# Side-chain changes at the interface of a minibinder with a HigA-family antidote protein

The target was an addiction module antidote protein of the HigA family, from unclassified Xanthomonadales. Its binding site was a largely helical surface, with hydrophobic side chains bordered by acidic residues and loops.

Target sequence: MATINKQRPPVHPGDILAEEFLLPMHMSQYRLAKECQMSPRHVNELVKRLRAVTAPTALALGKFFGVDPQWWMNLQSHYELELARRSTVVAKKVARVKPFANAA

Starting binder, 84 residues: SRELAIRALEELVKAIEKAQKYGDRSNPAIARVTKAQLKILKQWVEKMKDEGSFDKYLYLFYVAYADLGPVFEKLLEEEEAKAQ

The predicted pose of the binder on its target:
């Protein structure tokens, strides 16, 4: 029943890129940038959790690594929701939102 | 339990391997798994065998392989039934 710890730090797709792809393959950020038609700064920002994986990036990474782009987008969308859920500012704004009244 | 979850994930890996070997597309969630994704999943299942990393990699499984969640849950239910 208790399967996931809500206190776990949110995993950014850049963490997965670095730890599960680049490190085991001994692939540099510069090599990845070249192969995926991205700037070295773009790759560095992904790895440093400073840039989101967008759909174009997910397509490039997916093609290069042989992974469904949705796999990358799942990681990114989950990260964004987790970060937003932990935000007091977002929580206060959402608290003012009322569910759509449904004529049941 | 951790042991039942790992067994269910190993059964899931076998199902994906079989589907890739024989080109079986009857389960769309399984059919979409690429060879690279299967390799990563196998590595993550091995990491789950260490108590210190089980929660992390089960969480990552649910996030990254979201389409496989229902398949895993069904297999887990089957493992739980066997354990009774």
């Amino acid at each position: 029943m208790a399967t996931i710890n809500k206190q776990r730090p949110p995993v950014h797709p850049g963490d997965i890129l670095a730890e599960e792809f680049l490190l085991p393959m001994h692939m540099s950020q510069y090599r990845l940038a070249k192969e995926c038609q991205m700037s070295p700064r773009h790759v560095n920002e992904l790895v440093k959790r400073l840039r989101a994986v967008t759909a174009p990036t997910a397509l490039a990474l997916g093609k290069f690594f042989g992974v469904d782009p949705q796999w990358w987008m799942n990681l990114q969308s989950h990260y964004e929701l987790e970060l937003a859920r932990r935000s007091t500012v977002v929580a206060k704004k959402v608290a003012r939102v009322k569910p759509f009244a449904n004529a049941a | 339990s951790r042991e039942l979850a790992i067994r269910a994930l190993e059964e899931l890996v076998k199902a994906i391997e079989k589907a890739q070997k024989y080109g079986d597309r009857s389960n769309p969630a399984i059919a979409r798994v690429t060879k690279a994704q299967l390799k990563i999943l196998k590595q993550w299942v091995e990491k789950m065998k260490d108590e210190g990393s089980f929660d992390k990699y089960l969480y990552l499984f649910y996030v990254a392989y979201a389409d496989l969640g229902p398949v895993f849950e069904k297999l887990l239910e089957e493992e739980e039934a066997k354990a009774q």

All structures and effects on binding described here were inferred by computation, and none was observed experimentally. Each mutant was made from the running best and compared with it. Residues belong to the binder unless marked as the target's.

In the starting model, binder helix 3 placed Q37, I40 and W44 against target W71, while W44 and K47 engaged target E20. Helix 4 laid L60, V63 and A64 across target V11, I16, W71, L75 and H78.

## Helices 3 and 4 on the hydrophobic surface

R32E+A64G was a poorer predicted binder than the starting design. A64 had rested against target W71 and L75, with a backbone hydrogen bond to target N74, whereas G64 only grazed these residues. Position 32 lost a marginal contact with target D68. Glycine removes packing surface and tends to destabilize helices, a plausible explanation, although the two changes were not separated.

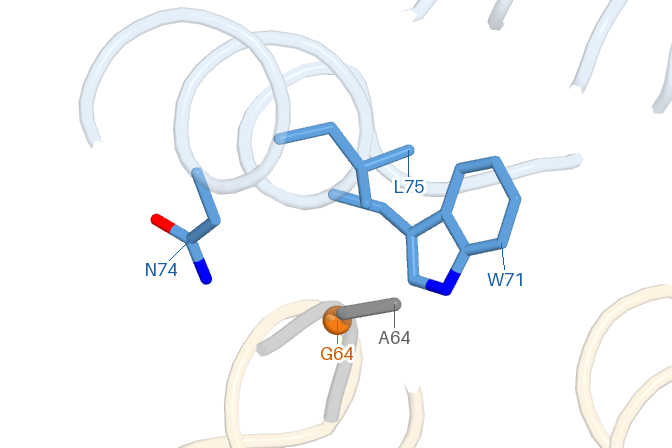
A64G beside target W71, N74 and L75, with the old side chain in gray, the new residue in orange and target residues in blue. Throughout, dashed lines are the polar contacts of just the one model drawn; the text follows the consensus of the predictions, so the two can differ.

With E51P+L60I, predicted affinity increased, and this mutant became the running best. Position 51 made no persistent target contact in either form, and I60 met target V11 and I16 as leucine had. The contacts did not explain the gain or assign it to either change.

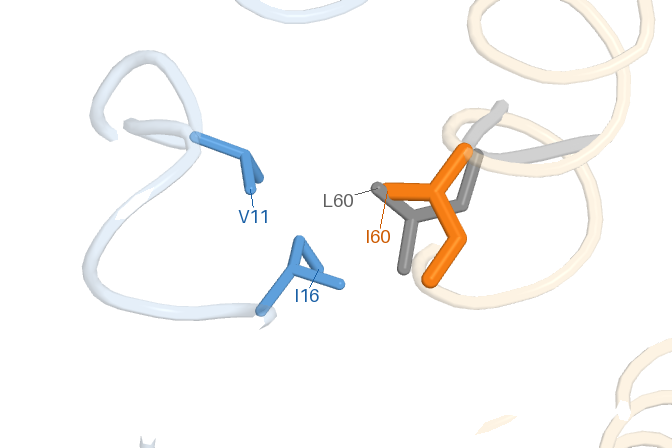
L60I beside target V11 and I16.

A36Y+Q37R was a far poorer predicted binder. A36 had lain against target G66, and Q37 had contacted target V67 and W71 while hydrogen bonding to the backbone of target D68. The mutant could not be placed reliably on the target. Two larger side chains may have been too much for this close approach to the target loop.

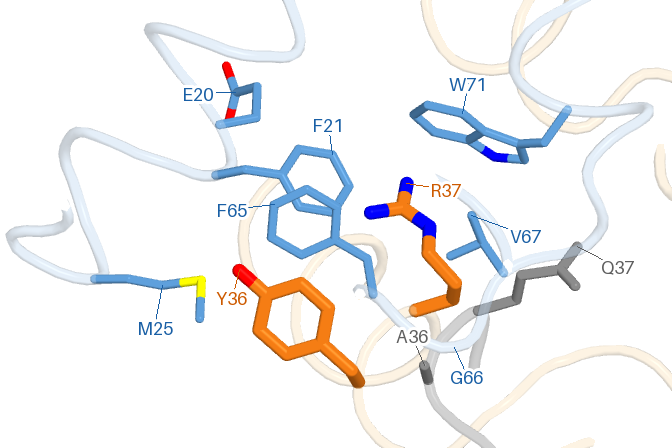
A36Y+Q37R with target residues including F21, F65, G66, V67 and W71.

Y59H+A64R sharply decreased predicted affinity. Y59 had touched target I4, V11 and H78, hydrogen bonding to the histidine, and A64 had sat on target W71 and L75. No dependable binding arrangement emerged for the mutant. A long, charged arginine probably suited that hydrophobic patch badly, but loss of the tyrosine may also have mattered.

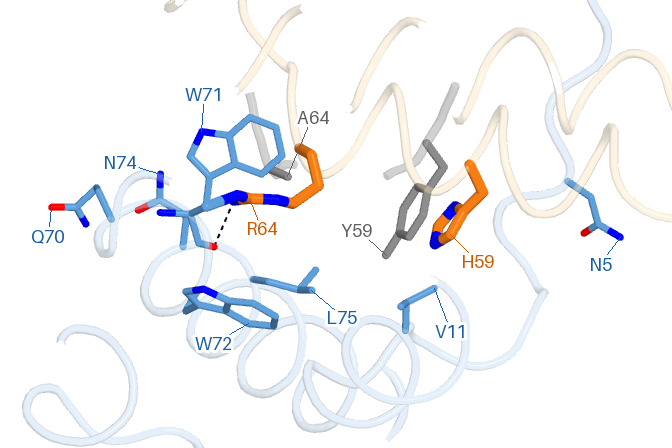
Y59H+A64R with target residues including V11, W71, N74 and L75.

The modelled interface deteriorated with V63L. Leucine kept the contacts with target L75 and H78 and also reached target V11. However, hydrogen bonds disappeared between Q37 and target D68, Y59 and target H78, and A64 and target N74. The longer side chain may have shifted the binder, gaining local contact at the expense of the wider fit.

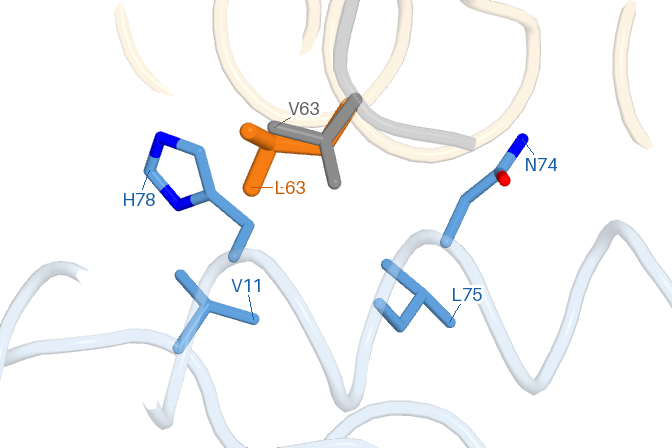
V63L among target V11, N74, L75 and H78.

A64M gave a poorer predicted binder. Methionine extended to target I16 while retaining target W71 and L75, and its backbone hydrogen bond moved from target N74 to W71. V63 took over the interaction with target N74. Helix 3, meanwhile, lost the contacts of A36 with target G66 and W44 with target W71, along with the Q37 hydrogen bond, suggesting that the added length disturbed this neighbouring helix.

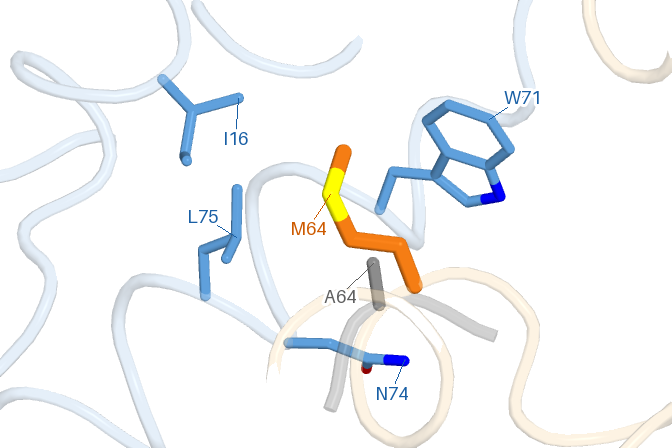
A64M among target I16, W71, N74 and L75.

Q37E increased predicted affinity and was carried forward. Like glutamine, glutamate lay against target V67 and W71 and hydrogen bonded to the backbone of target D68. The gain belonged to this change alone, which added a negative charge at nearly constant size, but the unchanged contacts left its cause unclear.

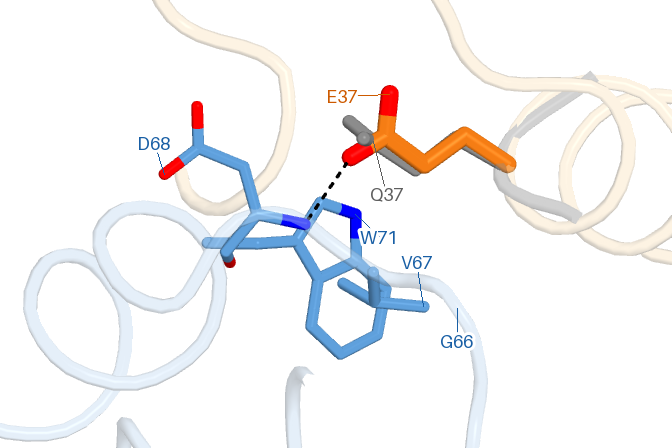
Q37E beside target G66, V67, D68 and W71.

I40L+A64V improved the modelled interface, and both changes joined the running best. L40 preserved the contacts with target F21 and W71. V64 stayed on target W71 and L75, its backbone now hydrogen bonding to the tryptophan, while the V63 backbone bonded to target N74. Y59 lost its interactions with target I4 and H78. Valine may have filled the space better than alanine without the reach of methionine, although L40 could also have contributed.

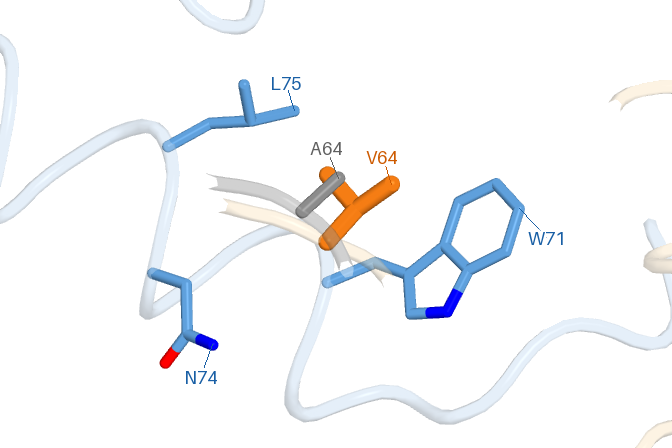
A64V beside target W71, N74 and L75.

## The surroundings of target I16 and E20

Predicted affinity decreased greatly with Y57D+Y65L. Y57 had leaned on target E20 and hydrogen bonded to it, whereas D57 brought a negative charge close to that carboxylate. L65 maintained contact with target W71. Elsewhere, E37 gained a hydrogen bond to target W71 and K56 reached target V11, but W44 lost its packing against target E20. Charge repulsion was a likely contributor, though it was not isolated.

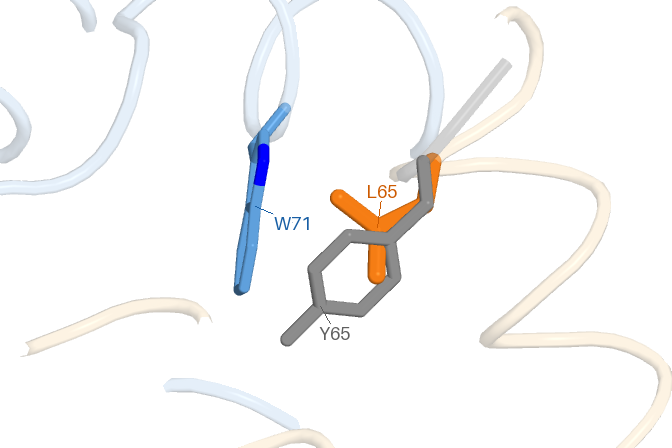
Y65L beside target W71.

I60F+V64I caused the modelled interface to deteriorate severely. I60 had contacted target I16 in the running best, and F60 spread to target V11 and E20 as well. I64 added contact with target I16 but lacked the backbone hydrogen bond to target W71. V63 also parted from target N74, although Y59 regained its bond to target H78. The combined bulk may have kept helix 4 from seating closely.

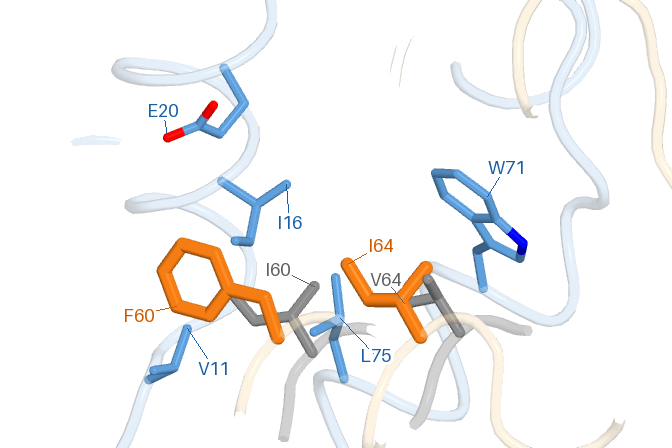
I60F+V64I among target V11, I16, E20, W71 and L75.

K56E+I60Q was a much poorer predicted binder. K56 had formed a salt bridge with target E19, and I60 had covered target I16. The mutant's position on the target was too uncertain to assign contacts. Either the charge reversal near an acidic residue or the polar amide on a hydrophobic surface could have been responsible.

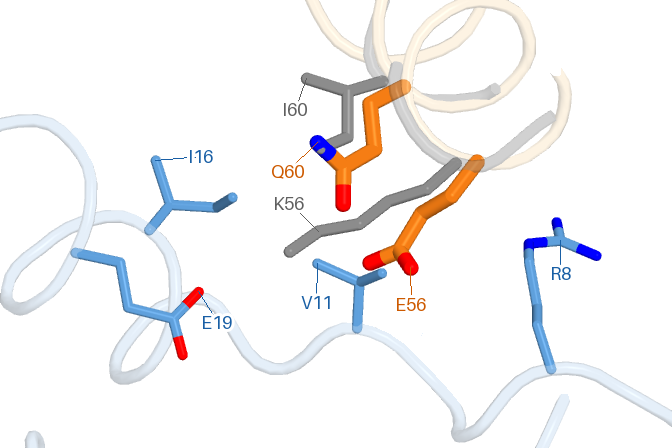
K56E+I60Q laid onto the earlier design's pose, with target R8, V11, I16 and E19.

On its own, Y57R produced a large decrease in predicted affinity. Arginine formed a salt bridge with target E20 in place of the tyrosine's hydrogen bond and packing. Since mutants carrying either charge here fared badly, the shape of the aromatic ring and the placement of its hydroxyl probably mattered more than charge complementarity.

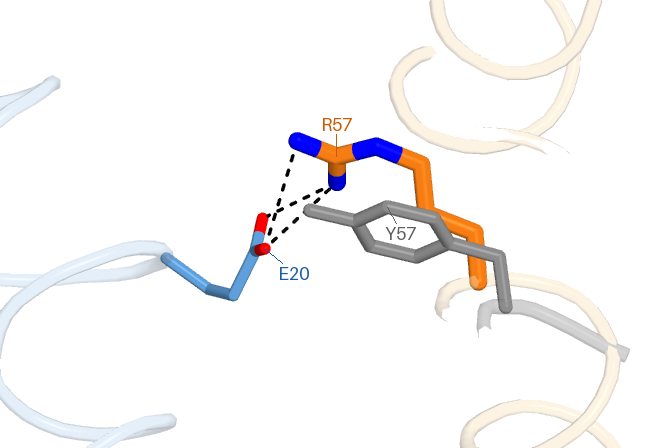
Y57R beside target E20.

## Target W71 and its neighbours

W44P+A66I yielded a far poorer predicted binder. W44 had spanned target E20 and W71, hydrogen bonding to the glutamate, while A66 had only brushed target N74. The mutant had no well-defined placement. Proline removes the indole and disrupts helical hydrogen bonding, making it the likelier cause, but A66I was not tested alone.

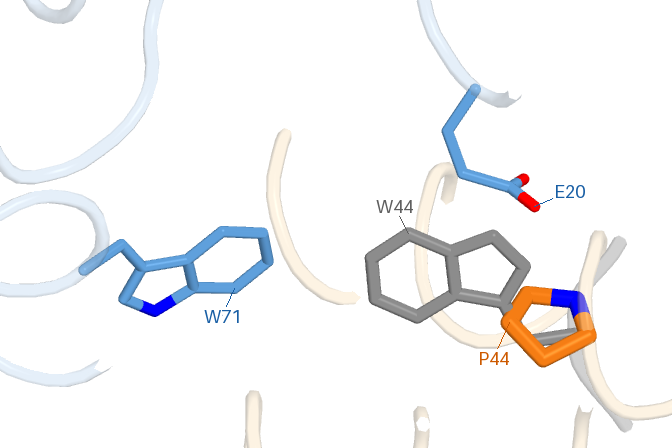
W44P beside target E20 and W71.

For L4A+V64A, predicted affinity decreased. Neither residue at position 4 held a lasting target contact. A64 still touched target W71 and L75, but its backbone hydrogen bond returned to target N74, which V63 no longer engaged. Renewed interactions of Y59 with target H78 and I60 with target V11 did not compensate. This was consistent with a preference for valine, although L4A might have affected the binder's own fold.

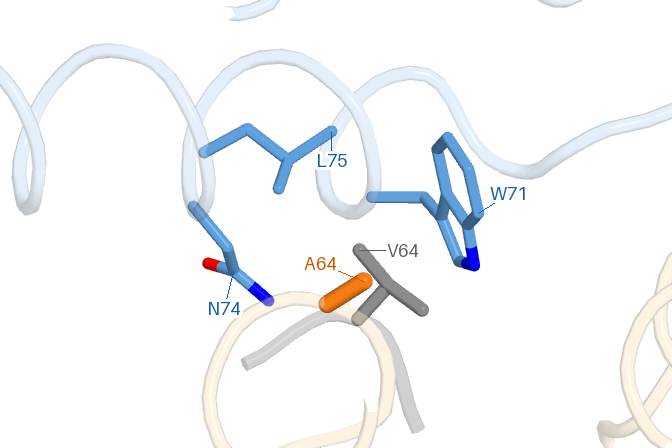
V64A beside target W71, N74 and L75.

The modelled interface deteriorated greatly with W44R. Arginine still lay against target E20 and W71 and made a salt bridge with the glutamate. However, the K47 salt bridge and Y57 hydrogen bond to target E20 were lost, as was the A36 contact with target G66. One new ion pair apparently could not replace the network that had accompanied the rigid indole.

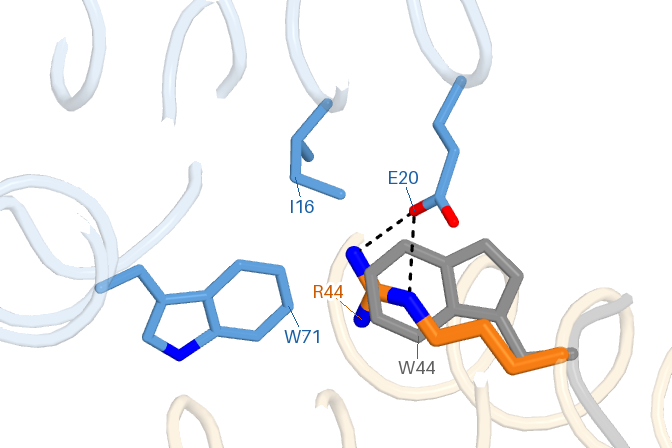
W44R among target I16, E20 and W71.

V64M was a poorer predicted binder than the running best. Methionine retained the interactions of valine and added target I16, and K56 gained a salt bridge with target E20. As with A64M, A36 came away from target G66, again suggesting that a long side chain here unsettled helix 3.

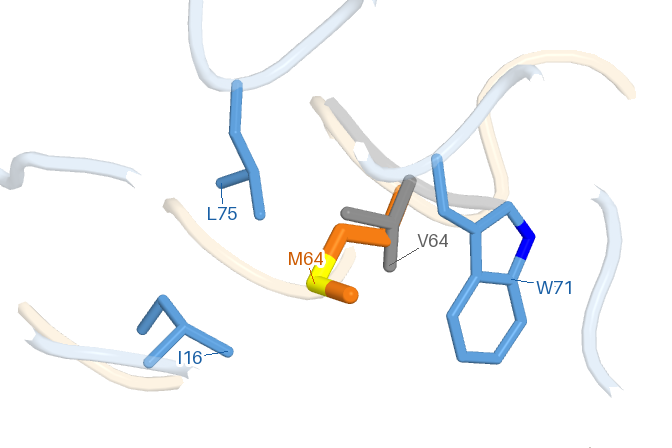
V64M among target I16, W71 and L75.

A66R decreased predicted affinity. In helix 5, a glancing alanine contact with target N74 gave way to an arginine hydrogen bond with target H78. The contacts did not account for the decrease, though an exposed hydrogen bond often repays little of the cost of ordering a flexible side chain.

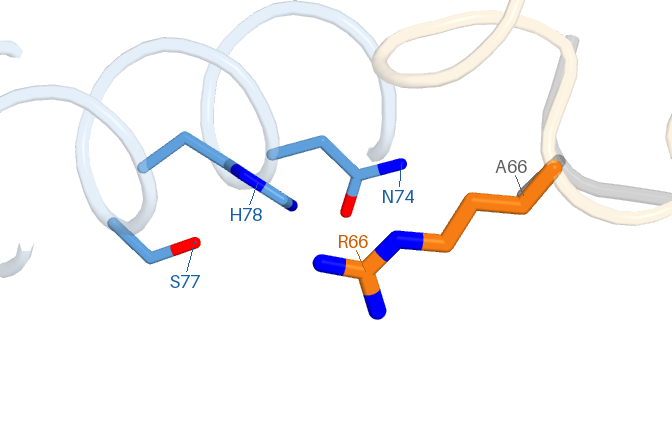
A66R beside target N74, S77 and H78.

With A36F+V64M, the modelled interface deteriorated. F36 contacted target F65 and V67 instead of G66, and T34 lost its hydrogen bond to the backbone of target G66. M64 again reached target I16, and K56 again paired with target E20. Because V64M was already unfavorable alone, the effect of F36 was unclear beyond its failure to rescue the mutant.

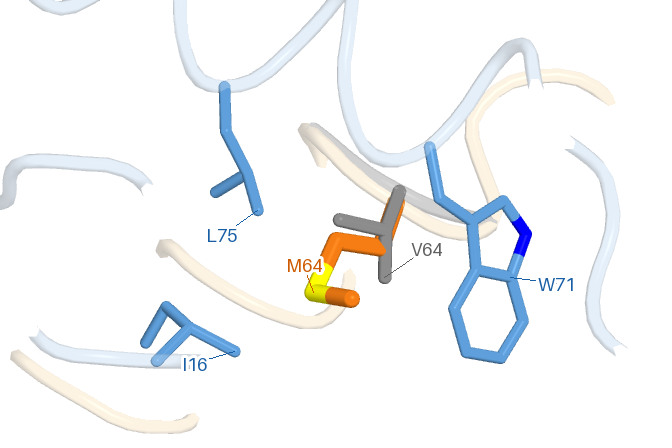
V64M, one change of the pair, among target I16, W71 and L75.

I60L+V64A, which restored two starting residues, was a poorer predicted binder. L60 touched target V11 as well as I16, and the backbone hydrogen bond at position 64 shifted from target W71 to N74. V63 lost its interactions with target N74, and Y59 left target R8. The result supported I60 and V64 as a pair without separating their contributions.

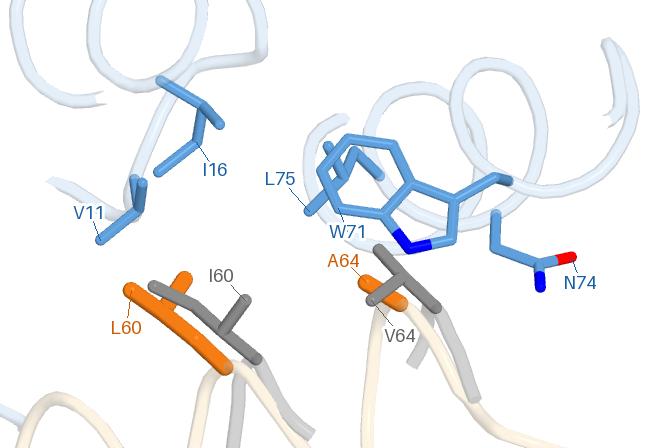
I60L+V64A among target V11, I16, W71, N74 and L75.

## The interface as a whole

The best design carried Q37E+I40L+E51P+L60I+A64V. It was a far better predicted binder than the starting design, and its interface was modelled with confidence.

Best design sequence: SRELAIRALEELVKAIEKAQKYGDRSNPAIARVTKAELKLLKQWVEKMKDPGSFDKYLYIFYVVYADLGPVFEKLLEEEEAKAQ

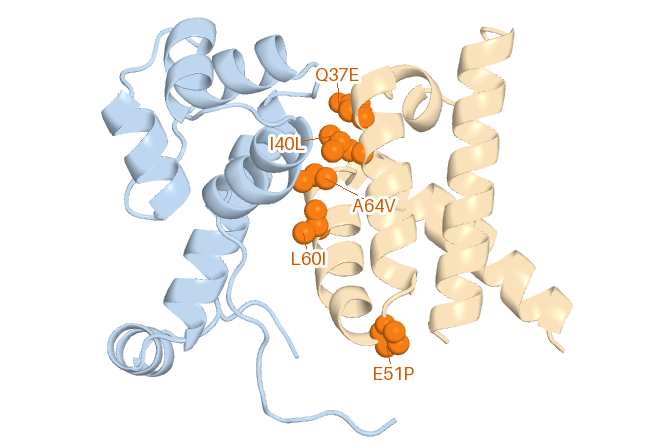
The whole final complex, with the target in pale blue, the binder in pale orange and side chains that differ from the start as orange spheres.

The predictions favored a closely fitted core of moderately sized aliphatic residues: L40 on target F21 and W71, I60 on target I16, V63 on target L75 and H78, and V64 on target W71 and L75. The valine backbones also hydrogen bonded to target N74 and W71. Along the target loop from G66 to D68, the best design kept T34 and a small A36, and glutamate was preferred to glutamine at position 37. At the acidic edge, the predictions favored the aromatic hydrogen bond donors W44 and Y57 around target E20, accompanied by salt bridges from K47 to target E20 and from K56 to target E19.

The predictions argued against leucine at 63, methionine at 64, and arginine at 44, 57 or 66. Paired changes also cautioned, less directly, against bulk at 36 and 37, proline at 44, acidic residues at 56 or 57, aromatic or polar residues at 60, and glycine, isoleucine or arginine at 64. An added contact or salt bridge often came with lower predicted affinity when interactions elsewhere in the interface were lost.